Variants of a nanobody against a bacterial RNA-binding protein

The target is an RNA-binding protein from Pseudomonadota, or possibly one domain of it. The site addressed by the nanobody (VHH) binder spans strands and adjoining loops and helices.

Target sequence: MATRTLALKGEYFDAIKAGTKPEEFRLLTPYWRKRLEGRSYERIELTKGYPARGDQTRRLSPPWRGYRVTTITHPHFGSEPVLVFAINVNL

Starting binder sequence: QLQLVESGGGLVQAGGSLRLSCTASGSVYAMGWFRQGPGKEREFVAVIRWSAGIYYYVDSVKGRFTISRDNAKNTLYLQMNSLKSEDTAVYYCAALTPTNDARLYWGKGTRVTVSS

The two are predicted to dock like this:
Amino acid sequence: MATRTLALKGEYFDAIKAGTKPEEFRLLTPYWRKRLEGRSYERIELTKGYPARGDQTRRLSPPWRGYRVTTITHPHFGSEPVLVFAINVNL
Amino acid sequence: QLQLVESGGGLVQAGGSLRLSCTASGSVYAMGWFRQGPGKEREFVAVIRWSAGIYYYVDSVKGRFTISRDNAKNTLYLQMNSLKSEDTAVYYCAALTPTNDARLYWGKGTRVTVSS
Repeated sequence: MATRTLALKGEYFDAIKAGTKPEEFRLLTPYWRKRLEGRSYERIELTKGYPARGDQTRRLSPPWRGYRVTTITHPHFGSEPVLVFAINVNL
Repeated sequence: QLQLVESGGGLVQAGGSLRLSCTASGSVYAMGWFRQGPGKEREFVAVIRWSAGIYYYVDSVKGRFTISRDNAKNTLYLQMNSLKSEDTAVYYCAALTPTNDARLYWGKGTRVTVSS
């Protein structure tokens, strides 16, 4: 198991492809803690939505470069900050 | 349910140091510090992954602040050195338990005032 897949909204995918979005965020939930912490990946696969198998125009596969922890504001939590994994998605 | 009690705030001259403490009443997955300056939103300062001992800082405090823990006392520390007037804020301890989602538990805060 060497690849982590993230499905993205089109605008976020396009920004990563253009080199203007260096990080993708995931909430620091038990779900993501299990999938990211203590895991060794070779690559991260980024998809624009849920493309058909073989549609390479909607996929990016940079090396896995890990993550850091930081905060964002999130509408679901109002104005309170929440902790996130900031996953390095530089190409 | 989880309770966080901060201490260590006070008045200090610029260039000085303070050490903040926060004791948690139960098991934690991560603990950290946030701060809220006058008229500003609460901002991230630092966090430590409790069991792993991995830590992260906001860029503006790197090299000046050190987060650490004492497992035996269930206590989080923030050593703040080379303090600047812009560090003036109420500092809040925050935590996640092993089972909760991203929503943080908060302490009541401790005030740090840096005078020039």

Residues are numbered sequentially along each chain, without an antibody numbering scheme. At the site, the target's strands contribute L27, Y67, V69, T70, T71, V82, L83 and F85, its helices P30, R33 and F77, and its loops L28, T29, E37, E80 and P81. All structures and effects described here are computed predictions, not measurements. Each variant is made from and compared with the current lead, initially the starting design.

The first substitution is R to Y at position 103, where the binder's arginine only grazes target F77. With this change, predicted affinity falls, and R103 is retained. The variant has no reliably modelled pose, so its contacts cannot explain the loss.

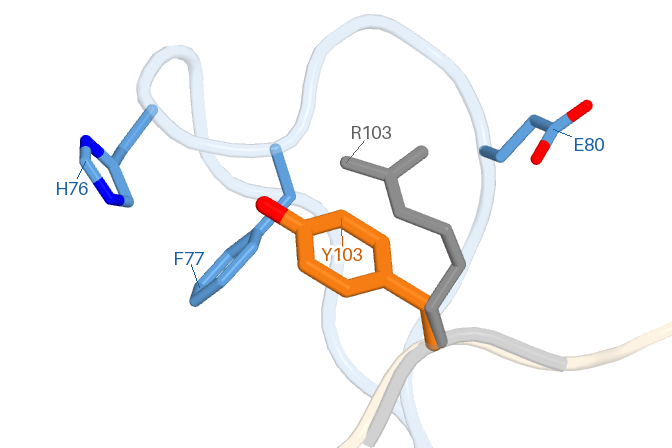
R to Y at position 103, with the old side chain in gray, the new one in orange, and target H76, F77 and E80 in blue. The close-ups each come from a single predicted structure, whose polar contacts are dashed; some don't hold up in repeat predictions, and the text doesn't count them.

Binder R49 lies against target E37 and forms a salt bridge with it. R to F at position 49 is predicted to benefit binding, and the variant becomes the current lead. F49 contacts target L28, E37, V69 and F85, while binder L104 loses its contact with target L83. Covering these mostly nonpolar residues with a ring is probably worth more than the salt bridge.

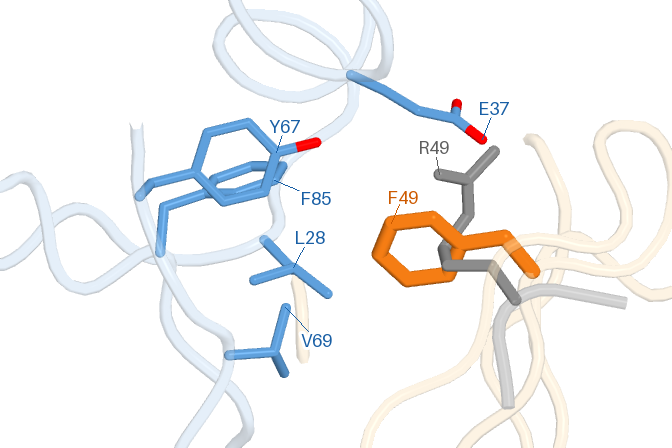
R to F at position 49, with target L28, E37, Y67, V69 and F85.

T to S at position 97 alters a binder residue joined to target R33 by a backbone hydrogen bond. The result is a large predicted loss for binding, and T97 stays. The variant cannot be placed confidently on the target. Serine could make the same bond, so the cause may lie elsewhere, perhaps in the support that branched threonine gives to the binder's loop.

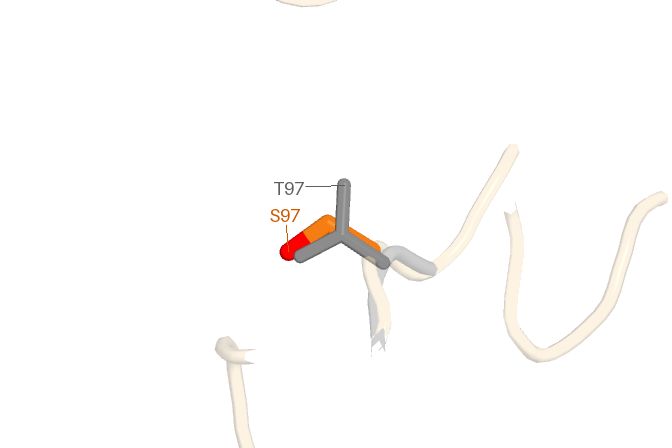
T to S at position 97, with the variant laid onto the earlier design's pose.

The binder is next modified through A to L at position 30 and T to E at position 99. Its A30 has no consistent target contact, and its T99 only brushes target P30 and R33. Predicted affinity holds about steady, and neither substitution is kept. Binder L30 and V47 both gain contact with target L83, while E99 remains peripheral. Added contact does not necessarily improve a design.

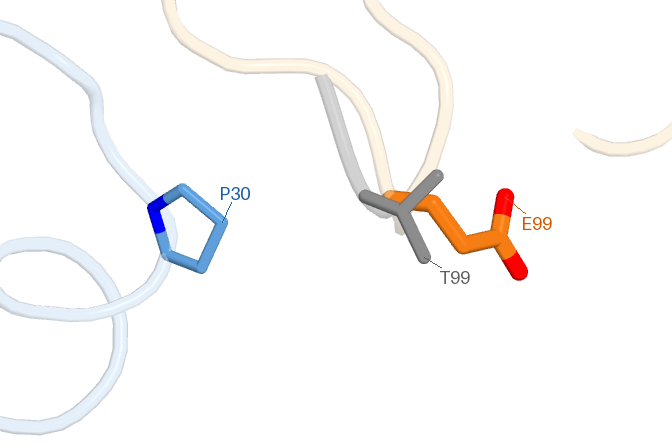
T to E at position 99, with target P30.

Binder D101 makes only slight contact with target T29, P30 and F77. D to Y at position 101 is expected to strengthen binding and is carried forward. Y101 rests against target L27, T29 and P30, a surface that plausibly suits a broad ring better than a short carboxylate. The pose also shifts, which may contribute. Binder Y29 trades packing against target R33 and E37 for contact with P30 and hydrogen bonds to R33 and the L28 backbone, and binder F34 leaves target P81.

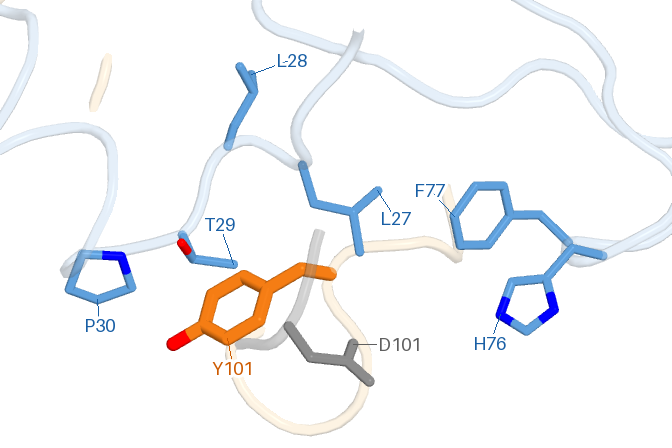
D to Y at position 101, with target L27, L28, T29, P30, H76 and F77.

V to D at position 47 replaces a binder valine that now lightly touches target V69 and L83. It is a large computed loss for binding, and the current lead stands. No dependable pose emerges. A likely reason is the cost of removing water from a charged group beside nonpolar residues.

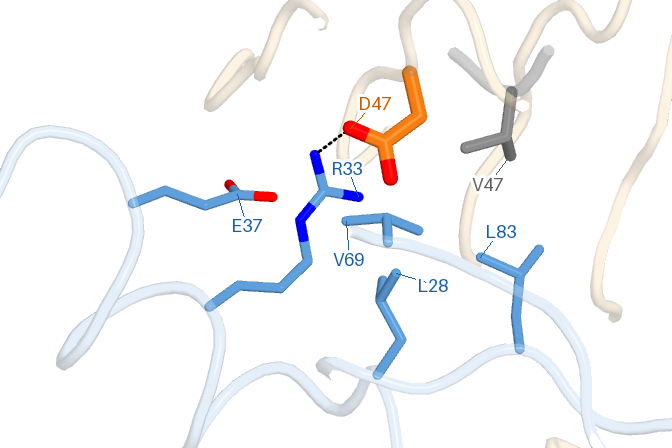
V to D at position 47, with target L28, R33, E37, V69 and L83.

In the current lead, binder F49 sits against target L28 and R33. After F to Q at position 49, predicted affinity falls, so F49 is retained. Q49 contacts target R33 and hydrogen-bonds to it and to E37, but gives up L28. Binder L96 gains target L83, while binder Y56 and Y101 lose target F85 and L27, respectively. The new hydrogen bonds apparently do not repay the lost nonpolar packing.

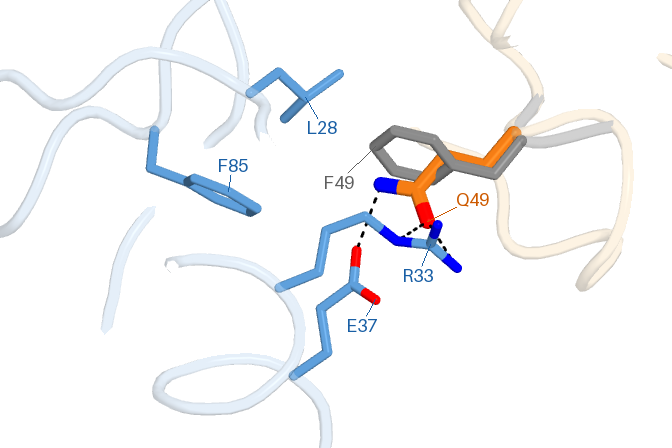
F to Q at position 49, with target L28, R33, E37 and F85.

V to F at position 47 enlarges the binder side chain that skims target V69 and L83. It is predicted to be detrimental relative to the current lead and is dropped. F47 reaches target L28 and L83, but binder Y56 loses target F85. The ring may crowd its neighbors, which, taken with the aspartate result, suggests that this position suits a compact nonpolar residue.

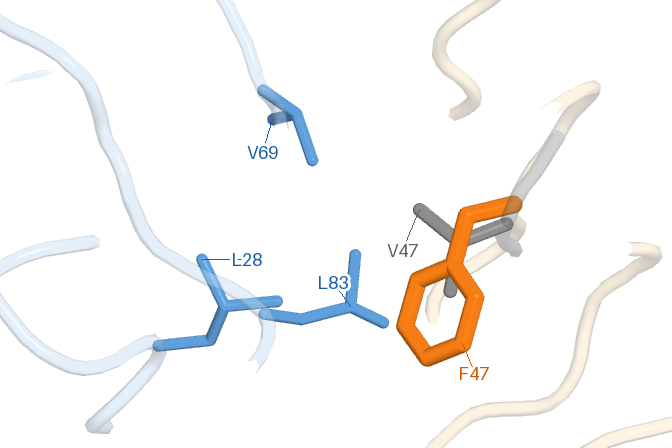
V to F at position 47, with target L28, V69 and L83.

Binder Y101 spans target L27, T29 and P30. Y to L at position 101 is a predicted loss for binding, and the tyrosine stays. Of those contacts, L101 keeps only T29. Hydrophobicity alone seems insufficient here, probably because leucine lacks the reach and flat face of the ring.

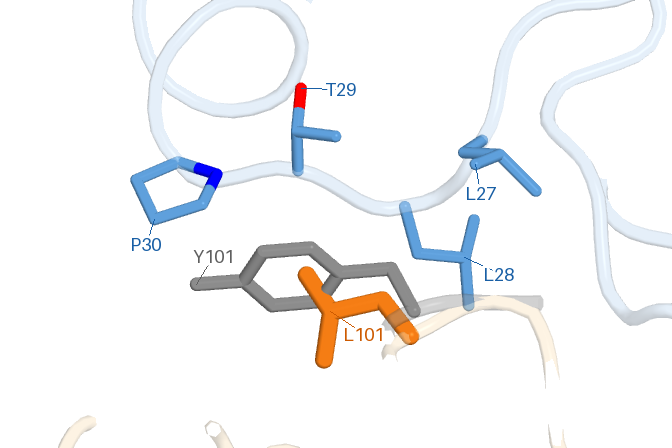
Y to L at position 101, with target L27, L28, T29 and P30.

I to V at position 54 shortens a binder side chain that leans on target E37. Computed affinity is essentially unchanged, and the current lead keeps I54. V54 scarcely reaches E37, which suggests that this contact contributes little.

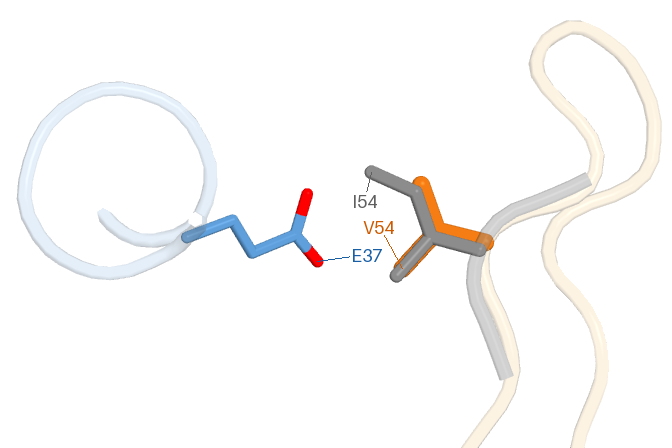
I to V at position 54, with target E37.

Binder Y29 lies against target L28 and P30 and hydrogen-bonds to R33 and the L28 backbone. Y to M at position 29 is predicted to be strongly detrimental and is not kept. The placement of the variant is uncertain. Flexible methionine offers neither the ring nor the hydroxyl, and it probably cannot anchor this part of the interface.

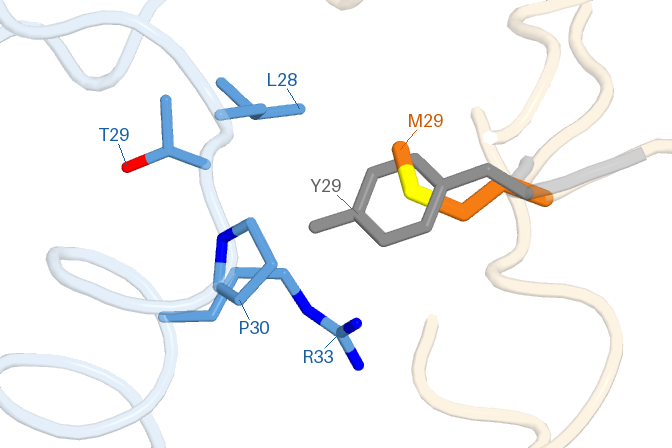
Y to M at position 29, with target L28, T29, P30 and R33.

Another variant combines Y to W at position 29 with A to D at position 52. Binder Y29 engages target L28, P30 and R33, whereas A52 only just meets R33. The pair is a predicted gain for binding, and both substitutions enter the current lead. W29 covers target L28, T29, P30 and R33, and D52 forms a salt bridge with R33. Binder F44 gains target T70, while binder I54 and Y56 lose their packing against target E37 and F85, respectively. This variant alone cannot separate the effect of the larger ring from that of the charge pair.

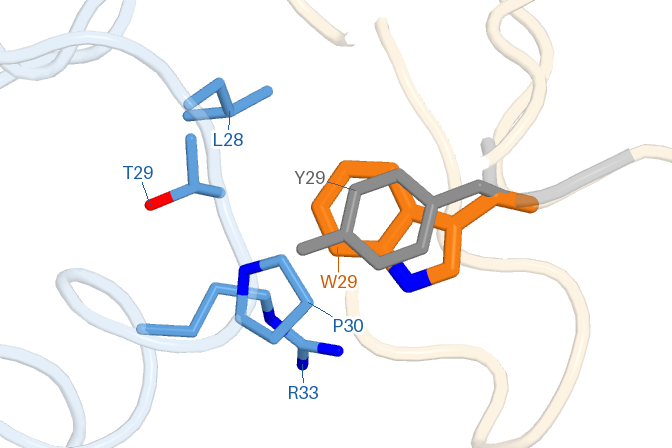
Y to W at position 29, with target L28, T29, P30 and R33.

The binder is then modified through W to Y at position 29 and I to V at position 54. Its W29 contacts target L28, T29, P30 and R33, and its I54 now only skirts R33 and E37. Predicted affinity stays about level, and the current lead is unchanged. Y29 contacts target L28 and P30 and restores the hydrogen bond to the L28 backbone, V54 stays marginal, and binder F44 loses target T70. Because valine at 54 is about neutral alone, the two rings appear comparable, pointing to D52 as the likelier source of the preceding gain.

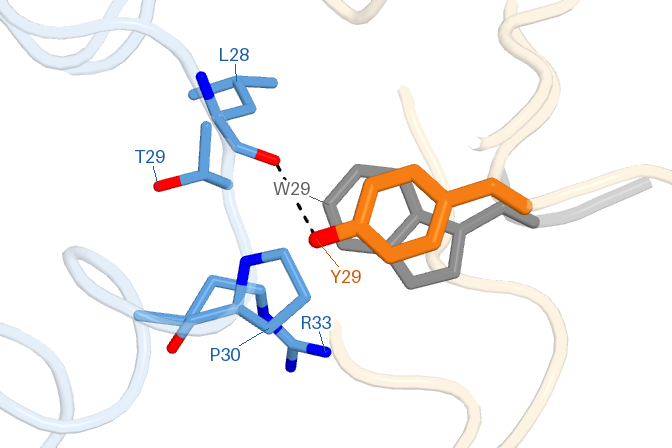
W to Y at position 29, with target L28, T29, P30 and R33.

F to E at position 49 replaces the binder ring that meets target L28 and R33. It is expected to weaken binding and is set aside. E49 lies against target R33 and forms a salt bridge with it, but both E49 and binder D52 now sit near the like charge of target E37. Binder I54 regains E37, while Y101 and A102 lose target L27. Repulsion and lost nonpolar contact probably outweigh the new bridge.

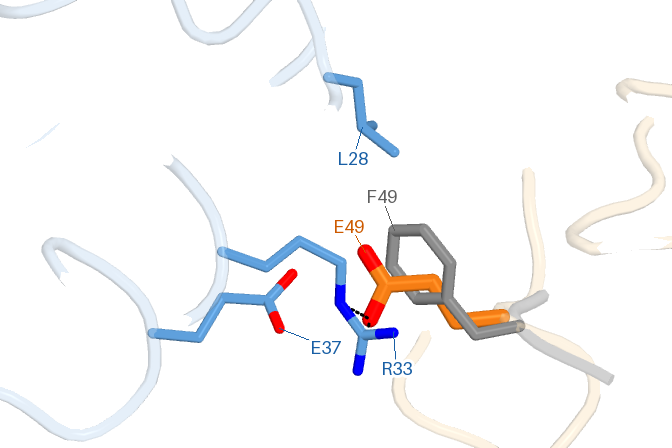
F to E at position 49, with target L28, R33 and E37.

Binder I54 sits at the margin of target R33 and E37. I to L at position 54 is roughly binding-neutral in the prediction and is not carried forward. L54 makes fuller contact with E37, further suggesting that nonpolar contact from this position matters little.

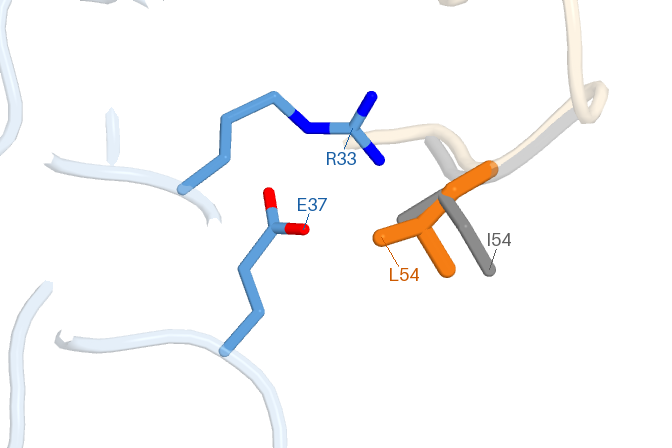
I to L at position 54, with target R33 and E37.

Y to A at position 56 is paired with Y to F at position 101. Binder Y56 contacts target E37, Y67 and V69 and hydrogen-bonds to the first two, while Y101 covers target L27, T29 and P30. Predicted affinity falls sharply, and both tyrosines are retained. F101 preserves the ring's contacts, but A56 keeps only a faint touch on V69. Binder A102 and W106 lose target L27 and P81, respectively, and binder L96 gains target L28. Removal of the Y56 side chain is the more plausible cause, although neither substitution is tested alone.

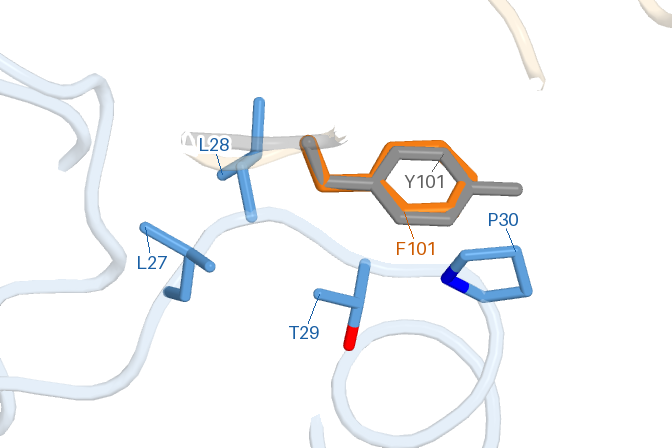
Y to F at position 101, with target L27, L28, T29 and P30.

The best design of the series differs from the start by carrying W29, F49, D52 and Y101. It ranks far above the starting design in predicted binding, and its interface is modelled with confidence.

Final binder sequence: QLQLVESGGGLVQAGGSLRLSCTASGSVWAMGWFRQGPGKEREFVAVIFWSDGIYYYVDSVKGRFTISRDNAKNTLYLQMNSLKSEDTAVYYCAALTPTNYARLYWGKGTRVTVSS

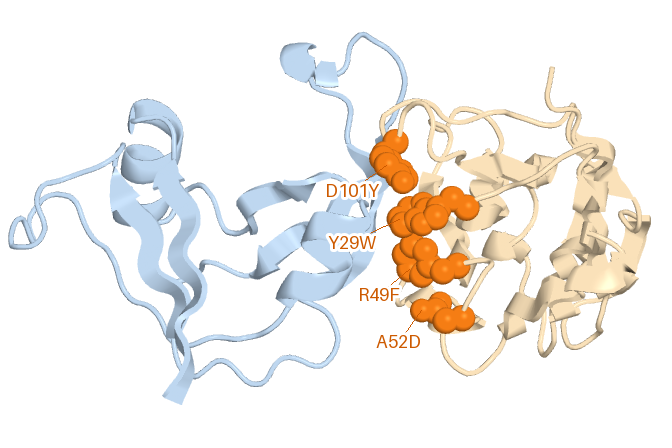
The whole final complex, with the target in pale blue, the binder in pale orange, and side chains that differ from the start as orange spheres.

For this target, the predictions favor aromatic binder side chains around target L27 to P30 and R33: tryptophan or tyrosine at position 29, phenylalanine at 49 and tyrosine at 101. Aspartate at 52 appears to help by pairing with target R33, and tyrosine at 56 probably secures the contact with target E37, Y67 and V69. Binder F34, F44, L96 and L104 gather around target L83, while A102 meets target L27 and F77 and W106 meets target P81, although these positions are not varied. Valine at 47, threonine at 97 and arginine at 103 are preferred to the alternatives tried, whereas position 54 accepts isoleucine, valine or leucine.

The predictions disfavor methionine at 29, leucine or aspartate at 101, a negative charge or a bulky ring at 47, and probably truncation at 56. At 49, they disfavor every polar or charged residue tried, even though each makes a hydrogen bond or salt bridge with the target.